The target is a cyclic nucleotide-binding domain-containing protein from Listeria.

Target sequence: MVMTQRVSIQGMIKELDENKVSRFQVVYKRYDKDELLDLRSQGYLAFLIEGLCFIYLKAVQDNSEFLVDVLVENSILGLEDSNSSNQMCAKVQKGSSIAFIEEEYFFNYLSIRPSFSEFLINYTNIQEEKLMKRLISLSYSGRRKKIISSLMELSENIGIGMGEWQRLPAGIENKFLLEYSNVDRTFFPKKL

Starting minibinder sequence: MSEDEAFLNAMLDLMNSPEPFSKEEMKERLLPYKDEDDDDSFEDDVDDFVDLVLEIYKKRANQ

Folding the sequences together gives this model.
Amino acid sequence: MVMTQRVSIQGMIKELDENKVSRFQVVYKRYDKDELLDLRSQGYLAFLIEGLCFIYLKAVQDNSEFLVDVLVENSILGLEDSNSSNQMCAKVQKGSSIAFIEEEYFFNYLSIRPSFSEFLINYTNIQEEKLMKRLISLSYSGRRKKIISSLMELSENIGIGMGEWQRLPAGIENKFLLEYSNVDRTFFPKKL
Amino acid sequence: MSEDEAFLNAMLDLMNSPEPFSKEEMKERLLPYKDEDDDDSFEDDVDDFVDLVLEIYKKRANQ
Repeated sequence: MVMTQRVSIQGMIKELDENKVSRFQVVYKRYDKDELLDLRSQGYLAFLIEGLCFIYLKAVQDNSEFLVDVLVENSILGLEDSNSSNQMCAKVQKGSSIAFIEEEYFFNYLSIRPSFSEFLINYTNIQEEKLMKRLISLSYSGRRKKIISSLMELSENIGIGMGEWQRLPAGIENKFLLEYSNVDRTFFPKKL
Repeated sequence: MSEDEAFLNAMLDLMNSPEPFSKEEMKERLLPYKDEDDDDSFEDDVDDFVDLVLEIYKKRANQ
């Protein structure tokens, strides 16, 4: 058995772009300002090529916004079911680049590239583990424990403190990190 | 600046310090921040974080 090539998000995007038959199947956007991207409705998968996205969920019951995740390059922004009662959106930071790939084209392409399917399964498993760790962190009652857990999660997931710390904008580092830690109890019920 | 932000800054200062701190020095700086809502596992969590910072220091030294 020979493993001569690893599937990567940038490699998938490049291959899909090279093999498209319509310009609408792969569309690139560079963000020249901070912008809100609604993840529910487009029929496209969004791939973060460069930059930073903050993923928020808006709760229907009280209109509160909850910071669900932070994504760096080589991340997949998901499609939310349009029938969901909650709205999920990305705050896309200025300077970010996103590739939008038409959902039908992408999933039809998997039939010719089974290695993309293998990559997506592994990617999804990793994201599930990440969300489970975050759920555990949100369940803690201690404020300092939440901060420690969140910072260690971010260090593991996006390299904060291991040579990639400087990638986060300096102007939002403390506010973002505190928001991600969920130390303000008004966003979630205490009985999770 | 809030106590939450002060604690976060103390952690970041240790991670980003160009001069390595010993495990004992880092614990001495962080353990006083224990909040009244935190339980006994706080000290273990600080230990885990300090071990992460020691790994960061080792990686920098080996470059």

All structures and binding effects described here are computed rather than measured, and only experiments could confirm them.

## Trial 1: D4W and S41Q

Binder D4, in helix 1, forms salt bridges with target R143 and R144 and touches I147. Binder S41, in helix 3, hydrogen-bonds to target K145. The two changes are predicted to be damaging, so the starting design remains the running best. Q41 keeps the hydrogen bond, while W4 lies against the arginines, I147 and V183. Losing the negative charge beside those arginines is a plausible cost.

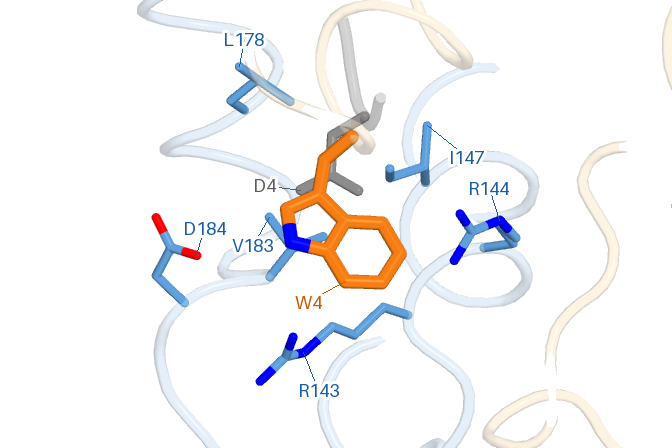
D4W beside target R143, R144 and I147, with the old side chain gray, the new one orange and target residues blue. Here and below, any dashes link polar atoms that lie close in one sampled model; some don't hold up in repeat predictions, and the text doesn't count them.

## Trial 2: L12R and I56V

Binder L12, in helix 1, rests on target L151, and I56, in helix 3, on target G161. The pair is predicted to be neutral and is not kept. R12 hydrogen-bonds to target N174 and the I172 backbone and touches L177, while V56 only grazes Q166. The new bonds may be offset by lost packing, including that of binder M15 against L151.

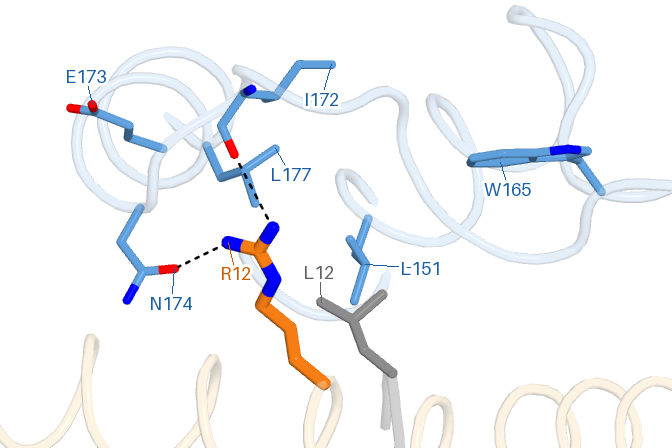
L12R with target L151, I172, N174 and L177.

## Trial 3: F7L and F42W

Binder F7, in helix 1, covers target R144, I147 and I148, and F42, in helix 3, also meets R144 and I148. These changes are predicted to be tolerated, without displacing the running best. L7 gives up I148, but W42 retains both its partners. Both side chains are still hydrophobic, which probably keeps this patch covered.

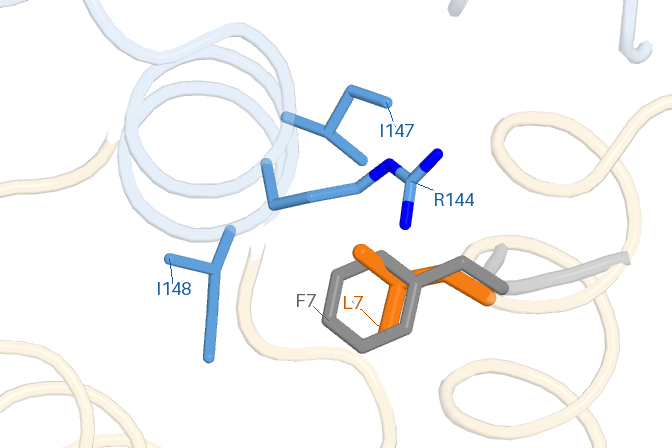
F7L with target R144, I147 and I148.

## Trial 4: L8F and F42K

Binder L8, in helix 1, sits among target I147, N174, L177 and L178, while F42 lies against target R144 and I148. The variant severely underperforms in silico and is discarded. It cannot be placed reliably on the target, so its contacts are unknown. F8 could crowd the leucine's niche, or K42 could bring an unwelcome positive charge near R144.

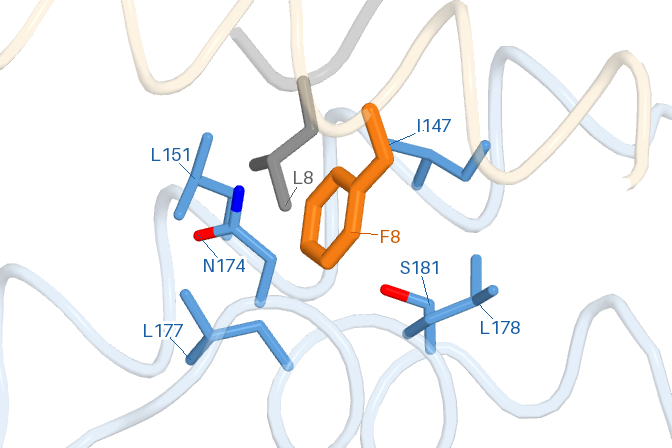
L8F with target I147, N174, L177 and L178.

## Trial 5: F7N and D48S

Binder F7 spans target R144, I147 and I148, and D48, in helix 3, touches target M152. The modelled interaction gets weaker, and neither change is kept. S48 still meets M152, but N7 reaches only R144. A small polar side chain probably covers the isoleucines poorly, although D48S may also contribute.

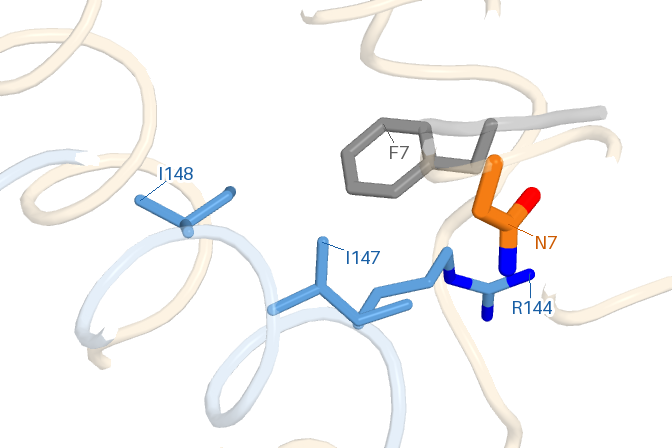
F7N with target R144, I147 and I148.

## Trial 6: F7V, L12F and F49Y

Binder F7 covers the target's R144, I147 and I148, L12 touches its L151, and F49, in helix 3, touches its M152. The combination is computed to be unfavorable and is dropped. F12 extends to target I160, E173 and L177, and Y49 adds L151, but V7 retains only I147. Wider contact elsewhere may not compensate for a small residue at position 7.

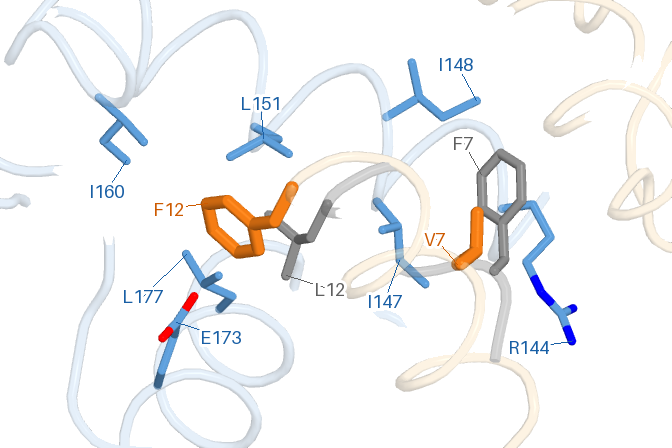
L12F and F7V with target R144, I147, I148, L151, I160 and L177.

## Trial 7: F7Y, M15F and D48T

Binder F7 lies across target R144, I147 and I148. M15, in helix 1, meets target L151, and D48 meets target M152. This set is predicted to be deleterious, leaving the running best unchanged. Y7 and T48 preserve the old contacts, whereas F15 trades L151 for I160. Binder E5 also loses target N174, and binder D35 its salt bridge to R144. The bulky F15 may shift the fit, but its effect is not isolated.

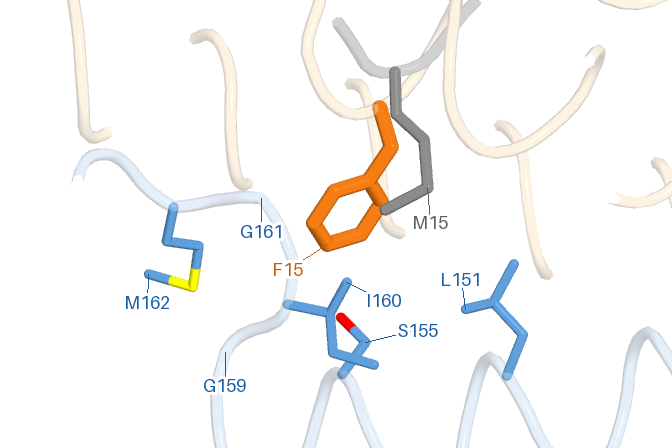
M15F with target L151, S155 and I160.

## Trial 8: D4N, F7K and M11K

All three positions lie along binder helix 1. D4 pairs with target R143 and R144, F7 covers R144, I147 and I148, and M11 touches I148 and L151. The changes are predicted to be highly damaging and are set aside. No dependable bound arrangement emerges. Removing an acid and adding lysines probably suits neither the target's arginines nor its hydrophobic patch.

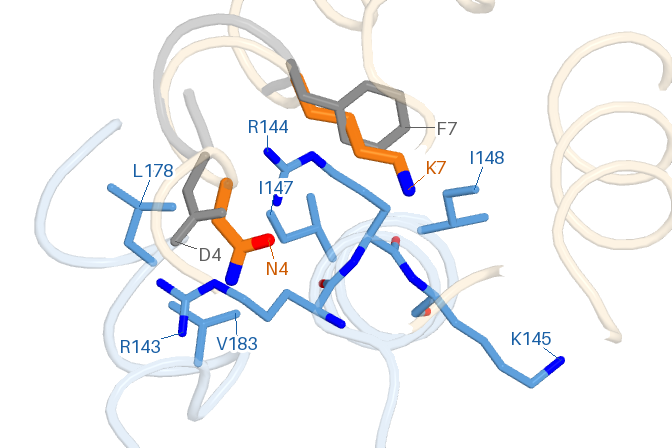
D4N and F7K, overlaid on the earlier design's pose, with target R143, R144, I147 and I148.

## Trial 9: E3D and D4A

Binder E3, in helix 1, forms a salt bridge with target R144, and D4 does so with both R143 and R144. The variant underperforms in silico and is not retained. The shorter D3 only brushes R144, and A4 makes faint contact with its surroundings. The salt bridges from both positions disappear, which likely explains the decline.

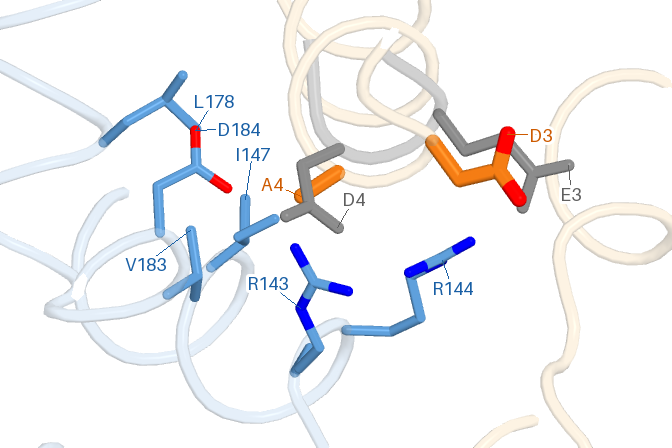
D4A and E3D with target R143, R144 and I147.

## Trial 10: D37E and K59L

Binder D37, in a loop, lightly touches target S141 and G142, while K59, in helix 3, skims target M162. The predicted effect is neutral, so the running best stands. E37 now also brushes R143, and L59 grazes I160 and G161. Such marginal contacts probably carry little weight.

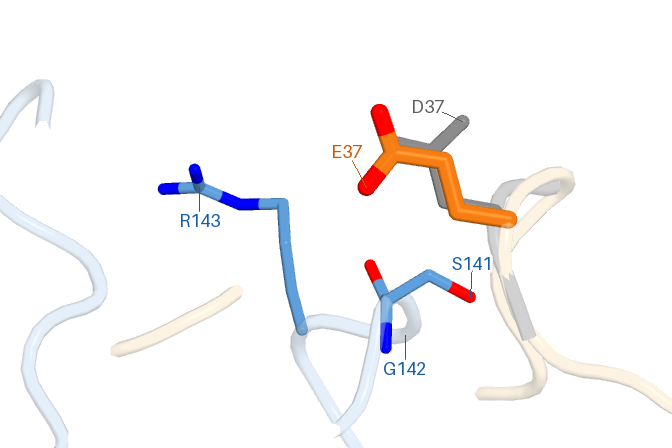
D37E with target S141, G142 and R143.

## Trial 11: D4N and D48E

Binder D4 pairs with target R143 and R144, and D48 rests against target M152. Together the changes are computed to be unfavorable, and both are dropped. E48 keeps M152, while N4 hydrogen-bonds to R144 and touches I147 and V183. Binder D35 and D37 gain salt bridges to R143, but these may not make up for the charge lost at position 4 or any cost of D48E.

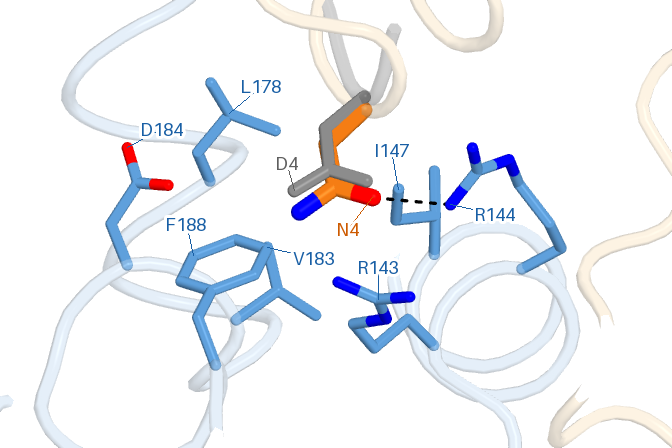
D4N with target R143, R144, I147 and V183.

## Trial 12: F7N and D38S

Binder F7 covers target R144, I147 and I148. D38, in the loop before helix 3, touches target G142 and R144 and hydrogen-bonds to the backbone of R144 and K145. The modelled interaction weakens, and the starting design is still the running best. N7 misses I148, and S38 makes no lasting contact. An aspartate is well suited to accepting bonds from backbone NH groups, so losing it probably adds to the cost of removing the ring.

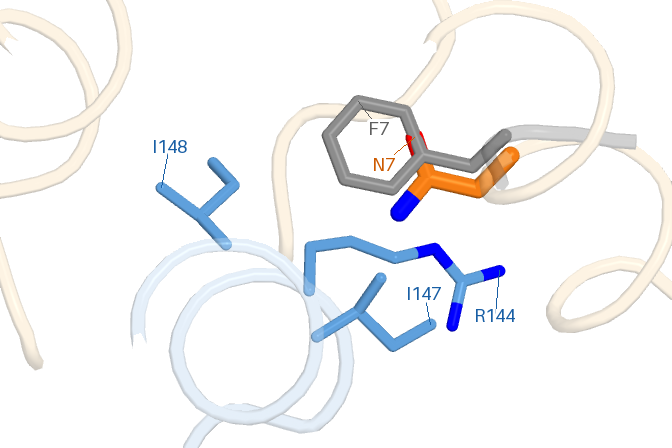
F7N beside target R144, I147 and I148.

## Trial 13: D4T and L12R

Binder D4 forms salt bridges with target R143 and R144, and L12 leans on target L151. The pair is predicted to be tolerated but is not adopted. T4 hydrogen-bonds to R143 and still touches I147. R12 bonds to target N174 and the I172 backbone and meets L168. These new bonds may balance the lost salt bridges, or threonine may simply be an adequate substitute.

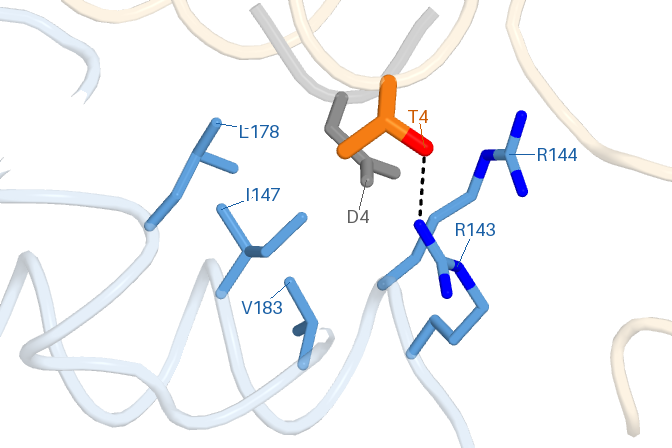
D4T with target R143, R144 and I147.

## Trial 14: L12R and L52M

Binder L12 touches target L151, and L52, in helix 3, touches target M152. This variant outperforms the starting design in silico and becomes the running best. R12 again bonds to N174 and the I172 backbone and lies against L177, while the flexible M52 reaches S155 as well as M152. Both earlier trials with R12 are neutral, so the gain may depend on M52 or on retaining D4 and I56.

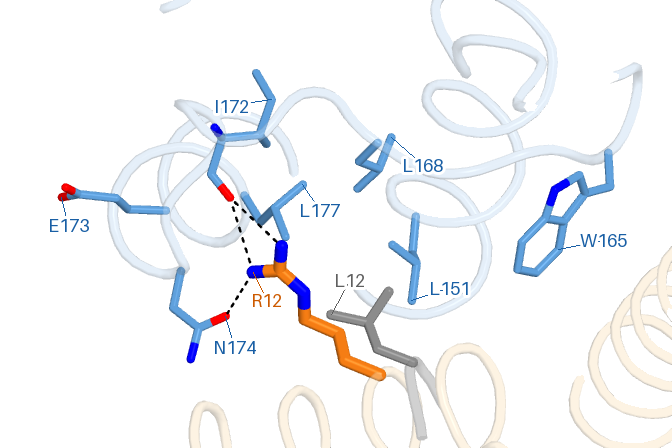
L12R with target I172, N174 and L177.

## Trial 15: F21Y and R60V

Neither binder F21, in a loop, nor R60, in helix 3, makes persistent contact with the target. The changes are predicted to be beneficial, and both join the running best. Y21 stays out of contact and V60 only grazes target R167, while the backbones of binder M15 and S17 gain hydrogen bonds to R167. Removing a positive charge may let that arginine approach, though the changed residues' own contacts explain little.

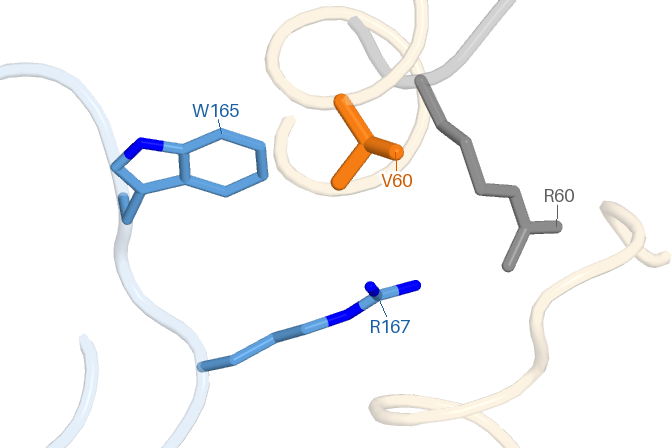
R60V with target W165 and R167.

## Trial 16: F7Y, D45G and V60L

In the running best, binder F7 covers target R144, I147 and I148. D45, in helix 3, forms a salt bridge with target K145 and touches I148, and V60 skims target R167. The modelled interaction gets stronger, and all three changes are carried forward.

Y7 stays against R144 and I147 and adds a hydrogen bond to the R144 backbone. G45 gives up the salt bridge, and L60 lightly touches W165 and R167. Binder D4 also gains contact with L178 and no longer sits close to the like-charged target D184. The tyrosine's new bond may help, but F7Y is also part of the weaker trial 7 variant, so its value probably depends on the accompanying changes.

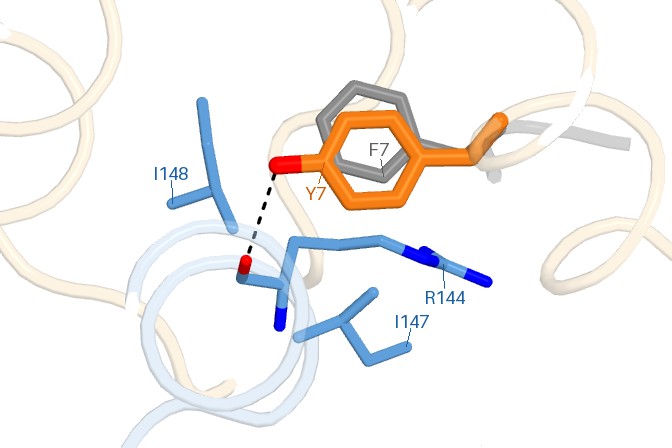
F7Y with target R144, I147 and I148.

## Trial 17: N9K and Y33R

Binder N9, in helix 1, hydrogen-bonds to target N174, and Y33, in helix 2, bonds through its backbone to target R144. The pair is predicted to be strongly deleterious and is not kept. No trustworthy complex is obtained. K9 may disrupt the bond to N174, while R33 could repel R144 or disturb the binder's fold.

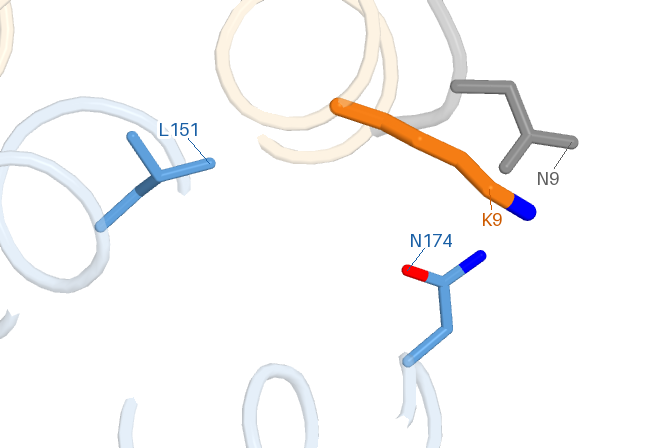
N9K, overlaid on the earlier design's pose, with target L151 and N174.

## The final design

The best design overall comes from trial 16. It carries F7Y, L12R, F21Y, D45G, L52M and R60L, has a confidently modelled interface, and is predicted to bind far better than the starting design.

Final sequence: MSEDEAYLNAMRDLMNSPEPYSKEEMKERLLPYKDEDDDDSFEDGVDDFVDMVLEIYKKLANQ

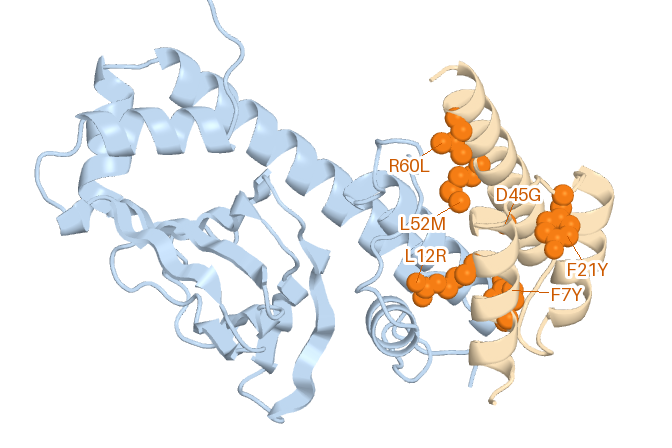
The final complex, with the target pale blue, the binder pale orange and side chains that differ from the start as orange spheres.

## What the target wants

The predictions favor acidic residues around target R143 and R144. Binder E3, D4 and D35 supply salt bridges, and D38 bonds to the backbone of R144 and K145. Not every charge pair appears necessary, since the final design lacks the one between binder D45 and target K145.

Along target I147, I148, L151 and M152, the predictions favor hydrophobic cover. That means a sizeable side chain at binder position 7 (tyrosine, phenylalanine or leucine), an aromatic ring at 42, and the nonpolar L8, M11, M15, F49 and M52. At the edge, binder N9 and R12 provide hydrogen bonds to target N174, with R12 also reaching the I172 backbone. An uncharged residue at binder position 60 may suit the nearby target R167.

The predictions argue against small or strongly polar residues at binder position 7, against removing the acids at 4 or 38 without compensation, and especially against new positive charges near target R144 or the hydrophobic patch. Because every trial combines changes, these preferences for individual positions remain inferences.